The target is a bacterial protein containing a HIT (histidine triad) domain.

Target sequence: MVCKNRALGHFPVQFMKTLFQKILDGEIPSKIVYKDDVCAAINDINPQAPVHVLLFPVKPIARISEASAEDAQILSHLMLTAPKIAEQCGLKDGFRIVINNGLLAGETVPHLHIHILGGRQLHWPPC

The starting design is a helical minibinder of 87 residues: SREERIAQLQAVIDREGPQAPAAEELIAMLAEMLRSGELSTEQKRVLVPLRVESRWLLANAKEAGEEDSEAGRNYRKIVEDISRILQ

Co-folded model of the target and the binder:
Amino acid sequence: MVCKNRALGHFPVQFMKTLFQKILDGEIPSKIVYKDDVCAAINDINPQAPVHVLLFPVKPIARISEASAEDAQILSHLMLTAPKIAEQCGLKDGFRIVINNGLLAGETVPHLHIHILGGRQLHWPPC
Amino acid sequence: SREERIAQLQAVIDREGPQAPAAEELIAMLAEMLRSGELSTEQKRVLVPLRVESRWLLANAKEAGEEDSEAGRNYRKIVEDISRILQ
């Protein structure tokens, strides 16, 4: 299935698989620590806490600011799944979730994901 | 055109992975555009998926004891080169 772009001078970004899609397809190895029909989770390769999990929808929503009303059930499912994963990881005494939107917020994968952080005292202020 | 070449290189990299010679050519092209003041923020974003994927592949190589293989060294070089462009 080769998609040809007619547009000279345009980047064909809409046809590129994201990192998370490549992981789900087995093209890039990573241990999937949670999966259902809507979402999946993996460990971050550069963990910032003893537990650092990335939870993301199977649908490649690019970022939270680009989600629409038709994504509401997916977004609800993600928010409800995050504490289940936190409990699975033993985070009974607290965890933090982070969604980075845009370059200045540290977004590096253009596929919506929730960072789940825990397993130590987390500091305030958050930056 | 330059934009057409960038799109072609991205397609090859997406199909064949970061080990493809296309990755080295893309990085070199955008590095030169940076030096000449011709690289926009939007064009820099072209490199972000390549760096992220190379980081994952490098991590896998480290776990397998293959960080110093040809592939592992190439992933590390890609990460380092792109990081210099994006800083």
């Amino acid at each position: 299935m080769v998609c040809k772009n007619r547009a000279l001078g345009h980047f064909p970004v809409q046809f590129m698989k994201t990192l998370f899609q490549k992981i789900l397809d087995g093209e890039i190895p990573s241990k999937i620590v949670y999966k259902d029909d809507v979402c999946a989770a993996i460990n971050d390769i550069n963990p910032q806490a003893p537990v650092h999990v990335l939870l993301f929808p199977v649908k490649p929503i690019a970022r939270i600011s680009e989600a629409s009303a038709e994504d509401a059930q997916i977004l609800s499912h993600l928010m409800l799944t995050a504490p289940k994963i936190a409990e699975q990881c033993g985070l009974k005494d607290g965890f933090r979730i982070v969604i980075n939107n845009g370059l200045l917020a540290g977004e590096t994968v253009p596929h919506l994901h929730i960072h789940i952080l825990g397993g130590r005292q987390l500091h305030w202020p958050p930056c | 055109s330059r934009e057409e070449r960038i799109a072609q290189l991205q397609a090859v990299i997406d199909r064949e992975g970061p080990q493809a010679p296309a990755a080295e050519e893309l990085i070199a092209m955008l590095a030169e555009m940076l030096r000449s003041g011709e690289l926009s923020t939007e064009q820099k974003r072209v490199l972000v998926p390549l760096r992220v994927e190379s980081r994952w592949l490098l991590a896998n190589a480290k776990e397998a004891g293959e960080e110093d293989s040809e592939a592992g060294r190439n992933y590390r070089k890609i990460v380092e080169d792109i990081s210099r462009i994006l800083q």

On the target, the site combines helical residues L19, K22, I23 and L103 with strand residues I42 and L54 and several loops, among them F11 to M16, I28 to S30, D44 to N46 and E107 to P110. The binder meets it with its first and third helices. All structures here are computed, and each change in binding reflects how a structure prediction model rates that variant's interface, with nothing measured.

The first mutant combines I6F, Q43Y and E53W, and it underperforms the starting design in silico. Binder residues 6 and 43 both let go of target F11. The tryptophan at 53 still lies against target K22 and I28 but cannot keep the glutamate's salt bridge to the lysine. The binder shifts, and its W56 loses a hydrogen bond to target S30. Any of these losses could contribute.

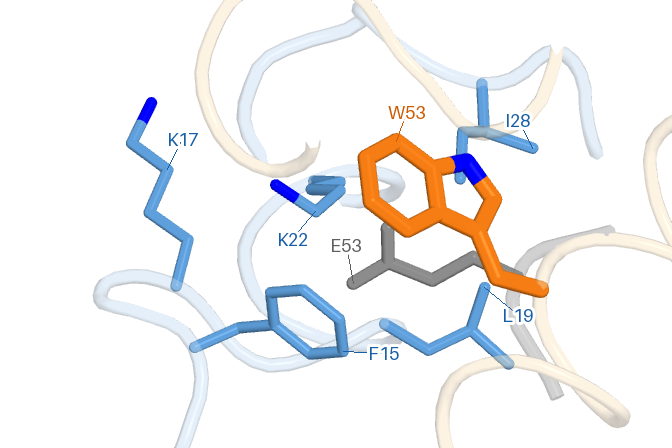
E53W beside target K22 and I28, with the old side chain gray, the new one orange and target residues blue. Here and below, any dashes link polar atoms that lie close in one sampled model; the description keeps to bonds found in a majority of the models.

R45K, in the third helix, is predicted to be harmless. The binder's arginine sits near the like charge of target R63, whereas the lysine only grazes target L103. The swap keeps the positive charge and brings no advantage, so the starting design remains the current lead.

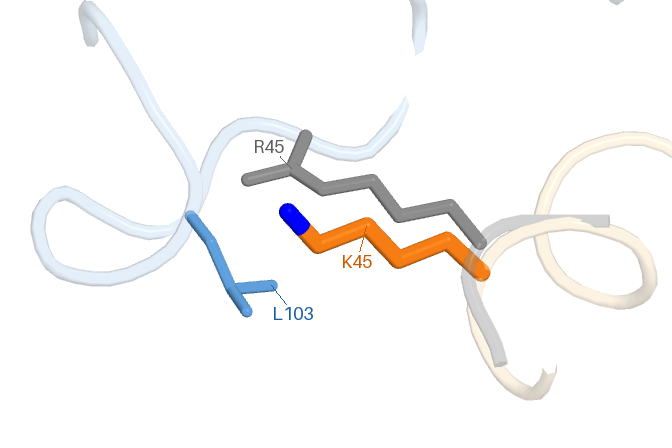
R45K with target L103.

A mutant carrying E3H, V46L and W56L underperforms severely in silico. The model cannot place it with confidence, so only the old contacts offer clues. Binder E3 hardly reaches the target and V46 rests on target F11, but W56 nestles among target L19, I23, I28, I42 and I45. Leucine is probably too small to fill that hydrophobic pocket, although the companion swaps prevent a firm assignment.

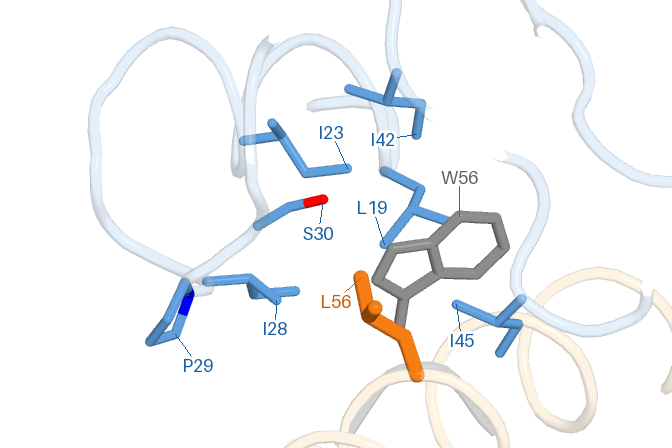
W56L among target L19, I23, I28, S30, I42 and I45.

Swapping in valine in the first helix, E4V, makes no appreciable difference in silico. The glutamate leans on target L8 and the valine finds no lasting partner, which suggests that this contact is dispensable.

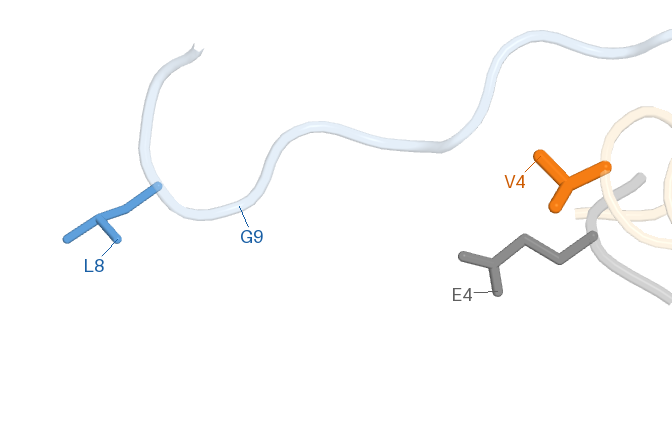
E4V near target L8 and G9.

V48D is predicted to be harmless. The aspartate lies against target T108 as the valine does, and binder I13, D14 and R45 pick up contacts with target F15, M16 and L103, respectively. The small, polar threonine apparently tolerates a charged neighbor. With no net gain, the swap is not kept.

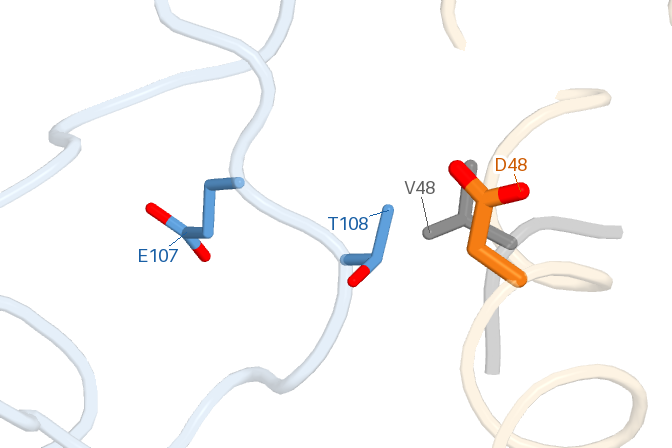
V48D beside target E107 and T108.

Together, E53L, R55Q and L57F are predicted to be very harmful, and no reliable complex emerges. In the current lead, binder R55 just brushes target I45, while E53 and L57 both lean on target I28. Leucine at 53 removes the charge that pairs with target K22, and phenylalanine at 57 may crowd I28, but these effects cannot be separated.

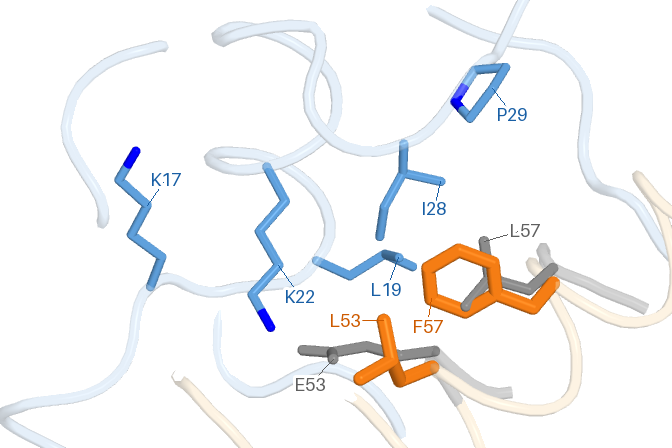
E53L and L57F near target K22, I28 and P29.

The combination of A11R, T41I and Q43Y outperforms the current lead in silico and replaces it, with all three swaps carried forward. Binder residue 11 has no stable target contact before or after, the isoleucine at 41 gains only a light touch on target L103, and the tyrosine at 43 gives up target F11. These contacts do not explain the gain. Q43Y also occurs in the unsuccessful first mutant, a reminder that a group's outcome says little about any one member.

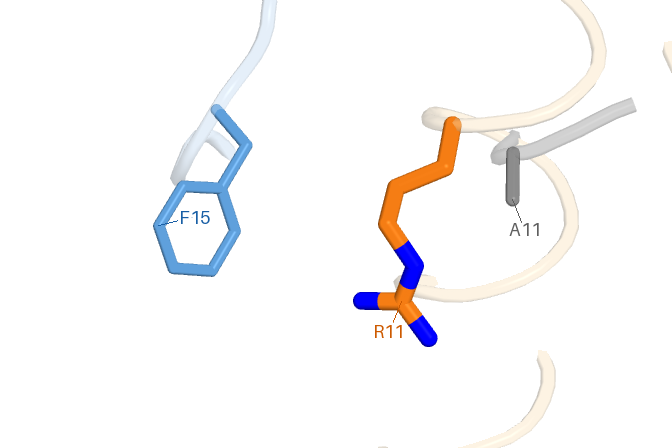
A11R with target F15.

Q10R, L30M and V48A, made together, are predicted to be harmful. Binder Q10 touches target P12 and M16, while the arginine keeps only M16 and brings positive charge close to target K22. Residue 30, in the binder's second helix, loses a faint contact with target F11, and alanine at 48 scarcely reaches target T108. Repulsion and thinner packing are both plausible causes.

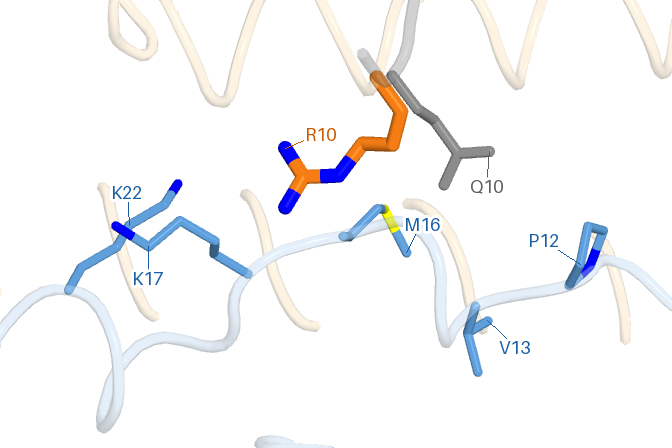
Q10R near target P12, M16 and K22.

With I13L, V48T and E53R, the design underperforms by a wide margin in silico, and its placement becomes uncertain. Binder I13 only skims target K22 in the current lead, and threonine preserves the shape of the valine that meets target T108. The charge reversal at 53 is the likeliest culprit, since it would turn attraction to K22 into repulsion.

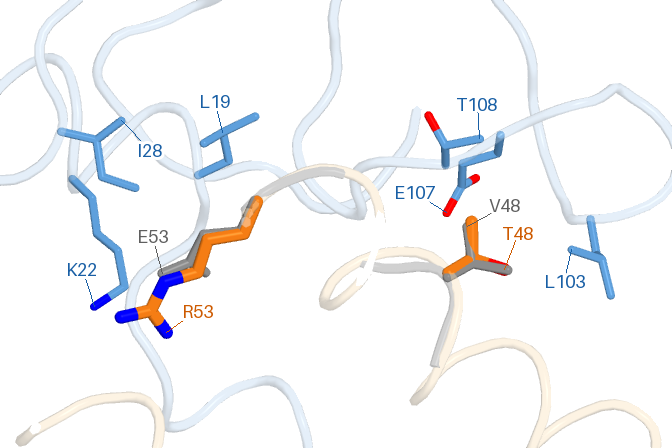
E53R and V48T with target K22, I28 and T108.

The mutant bearing R11H, P49S and A59P underperforms in silico. Binder residue 11 stays clear of the target. Serine at 49 loosens the proline's nonpolar contact with target P110, and proline at 59 loses the alanine's contact with target I45 and may also strain the third helix. A new salt bridge from binder R45 to target E107 is not enough to compensate.

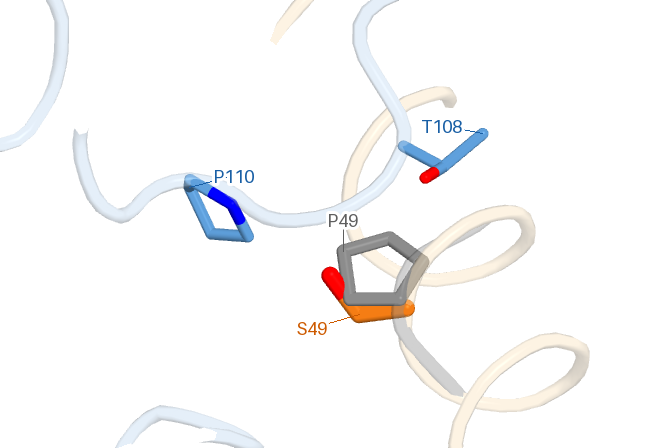
P49S beside target T108 and P110.

On its own, D14S is predicted to be harmless. The binder's aspartate rests on target M16, hydrogen-bonds to the backbone of target K17 and forms a salt bridge with target K22, whereas the serine retains only M16. This salt bridge seems expendable, at least while binder E53 still pairs with the same lysine. The current lead is unchanged.

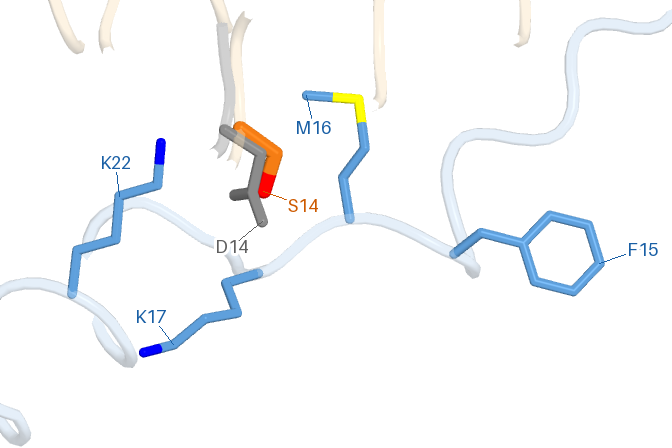
D14S with target M16, K17 and K22.

D14P, V46A and E53Q in combination are predicted to be strongly harmful. Proline at 14 keeps target M16 but loses the aspartate's polar contacts, and alanine at 46 drops a marginal contact with target F11. Glutamine at 53 still touches target K22 and I28, offering the lysine a neutral hydrogen bond. The binder shifts, and K22 now has neither of its acidic partners, which may account for the size of the loss.

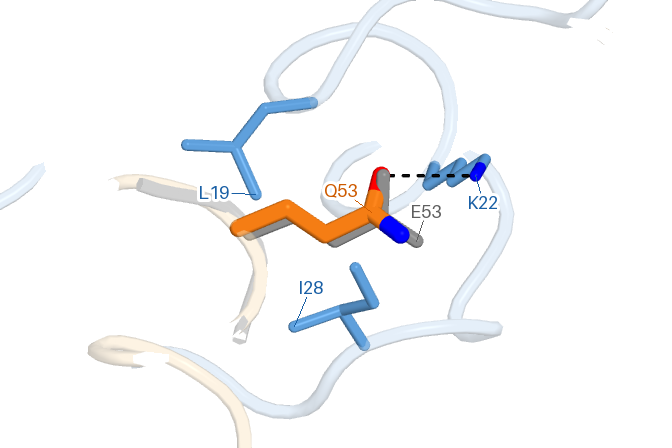
E53Q beside target L19, K22 and I28.

Combining Q10I, D14S and P49A is predicted to be helpful, and this mutant becomes the current lead. Isoleucine at 10 gives up target P12 but presents a hydrophobic side chain to target M16. Serine at 14 only brushes the target, and alanine at 49 keeps the contact with target P110 while suiting a helix better than proline. Since D14S alone is neutral, the gain probably involves one or both of the other swaps. It comes even though binder W56 loses its hydrogen bond to target S30.

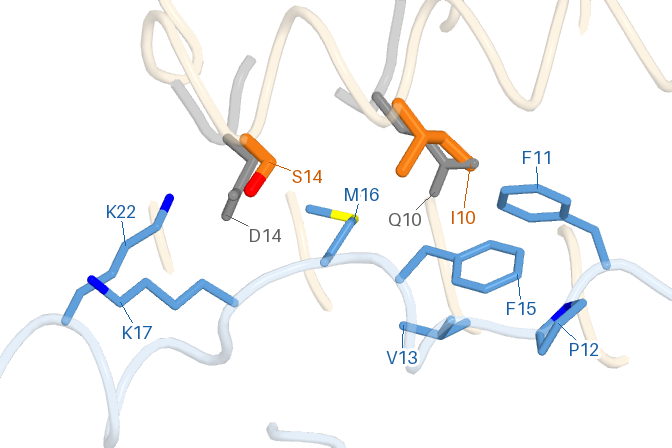
D14S and Q10I with target P12, F15, M16 and K22.

V52A leaves performance in silico essentially level. The valine in the third helix sits against target T108 and V109, which the alanine only just reaches. Close packing here appears optional, though the swap gains nothing and is set aside.

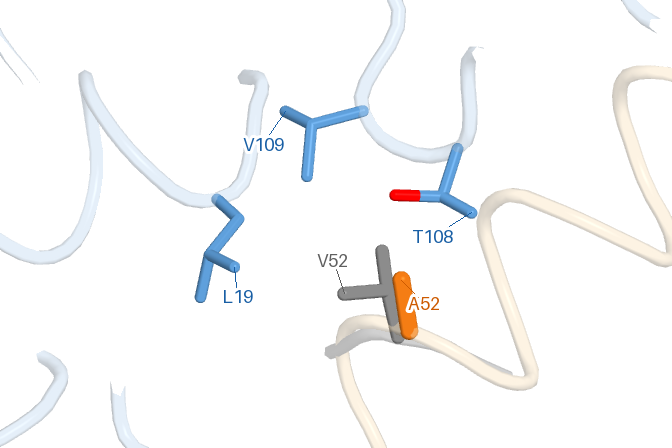
V52A near target L19, T108 and V109.

The single swap E53M is predicted to be harmful. Methionine lies against target K22 and I28 just as glutamate does, but forms no salt bridge, and a new contact between binder V46 and target V13 does not make up the difference. This isolates a position changed so far only in groups. The negative charge appears to matter, consistent with the losses in mutants carrying tryptophan, leucine, arginine or glutamine there.

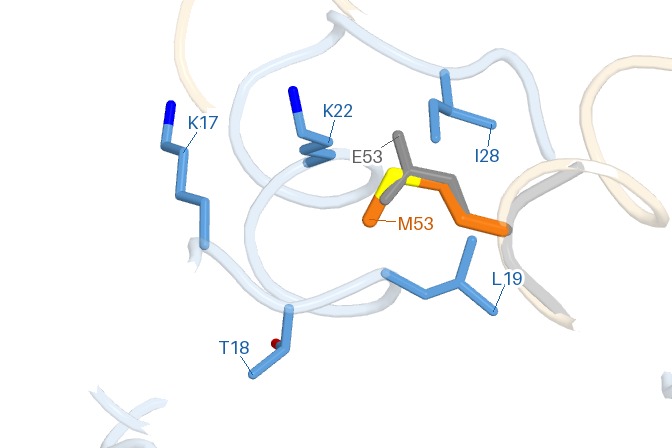
E53M with target L19, K22 and I28.

I10T is predicted to be neutral and is not adopted. The binder's residue 10 moves from target M16 to Q14 and F15, while binder I13 and S14 also settle against F15. This target loop seems to accept more than one arrangement, so a strictly hydrophobic residue is not required at 10.

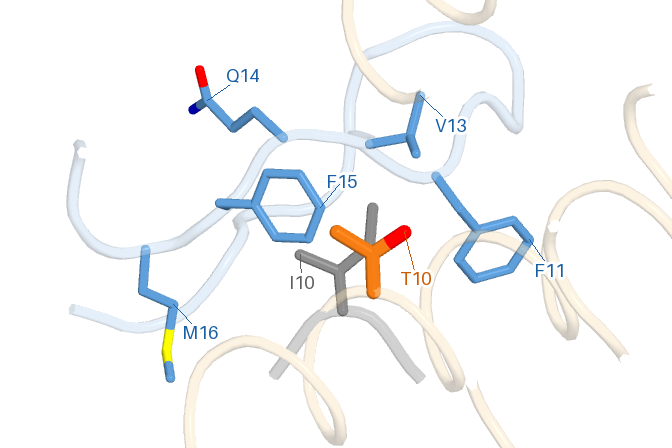
I10T beside target Q14, F15 and M16.

A mutant with R45E, A49R and E53R falls far short of the current lead in silico and yields no trustworthy binding geometry. Glutamate at 45 might be expected to complement target R63. However, arginine at 49 puts a long, charged chain where alanine meets target P110, and arginine at 53 again confronts target K22. Any benefit at 45 cannot be read from this mutant.

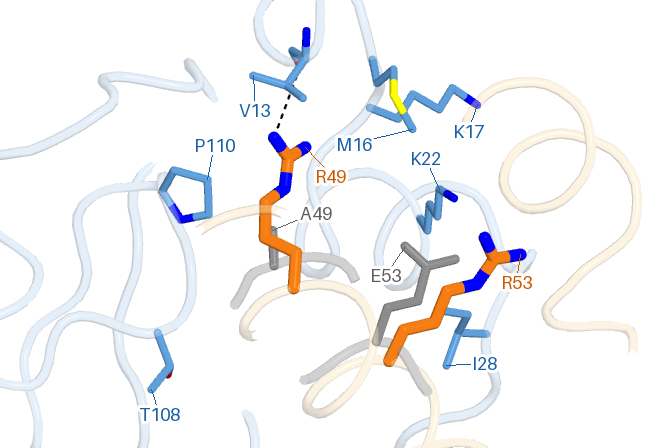
E53R and A49R with target K22, I28, T108 and P110.

M33L, in the second helix, outperforms the current lead in silico and is carried forward. Neither methionine nor leucine makes a stable contact with the target. Elsewhere, binder I13 gains target F15, binder S14 hydrogen-bonds to the backbone of target M16, and binder R45 stops pressing against target R63. The effect is presumably indirect, perhaps through the way the binder's helices fit together.

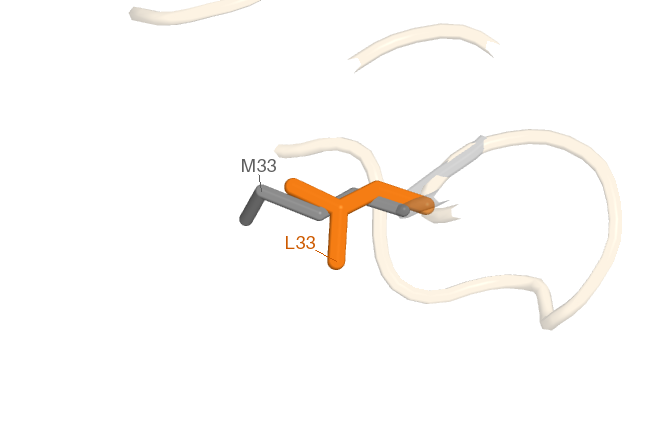
M33L, with no target residue close enough to be drawn.

A7M, N60I and E67P together are predicted to be harmless. Binder residue 7 trades target F11 for F15. Isoleucine at 60 gives up the asparagine's hydrogen bond to the backbone of target P29, but touches both P29 and target I45, while loop residue 67 stays out of contact. The binder shifts, with gains and losses that appear to cancel, and the swaps are not kept.

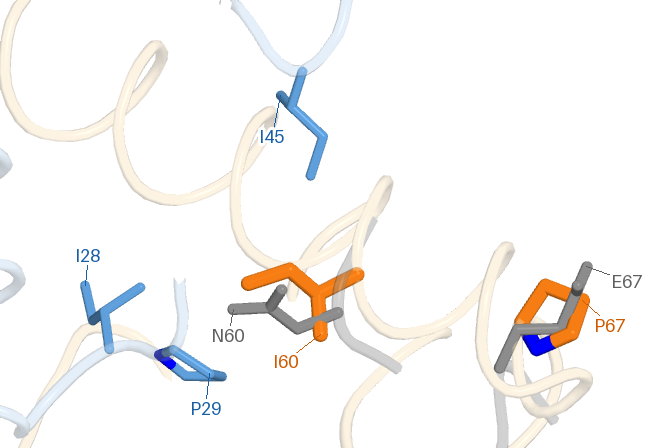
N60I and E67P with target I28, P29 and I45.

The best design is therefore the M33L mutant, which also carries Q10I, A11R, D14S, T41I, Q43Y and P49A. It far outperforms the starting design in silico, and its interface is modelled with confidence.

Final sequence: SREERIAQLIRVISREGPQAPAAEELIAMLAELLRSGELSIEYKRVLVALRVESRWLLANAKEAGEEDSEAGRNYRKIVEDISRILQ

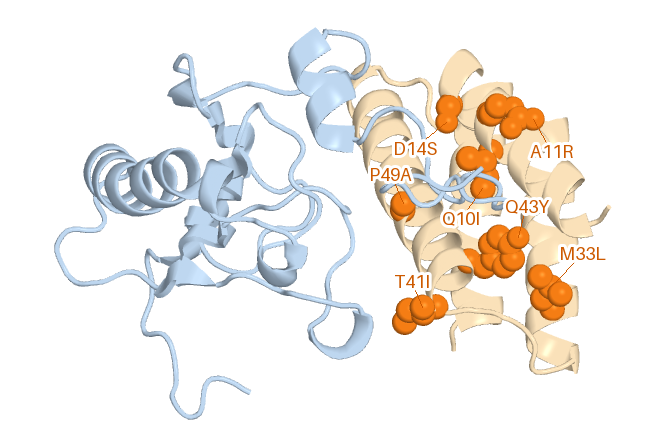
The final complex, with the target pale blue, the binder pale orange and side chains that differ from the start as orange spheres.

Against this target, the predictions favor a third helix that presents glutamate at 53 to target K22 and a large aromatic side chain, W56, to the pocket of target L19, I23, I28, I42, I45 and L54. The evidence for the glutamate is direct, while that for the tryptophan rests on its contacts and one combined mutant. Around them, nonpolar L57 and A59 cover target I28 and I45, and a small nonpolar residue at 49 fits against target P110.

In the final model, binder I10, I13, V46, A49 and L50 gather around target F15, and binder I41, K44, R45 and V48 meet target L103. Binder positions 4, 10, 14, 45, 48 and 52 each tolerate at least one substitution, and leucine is favored over methionine at 33, away from the interface. The predictions disfavor removing or reversing the charge at 53 and, less conclusively, shrinking W56, placing proline at 59 or bringing additional positive charge near target K22.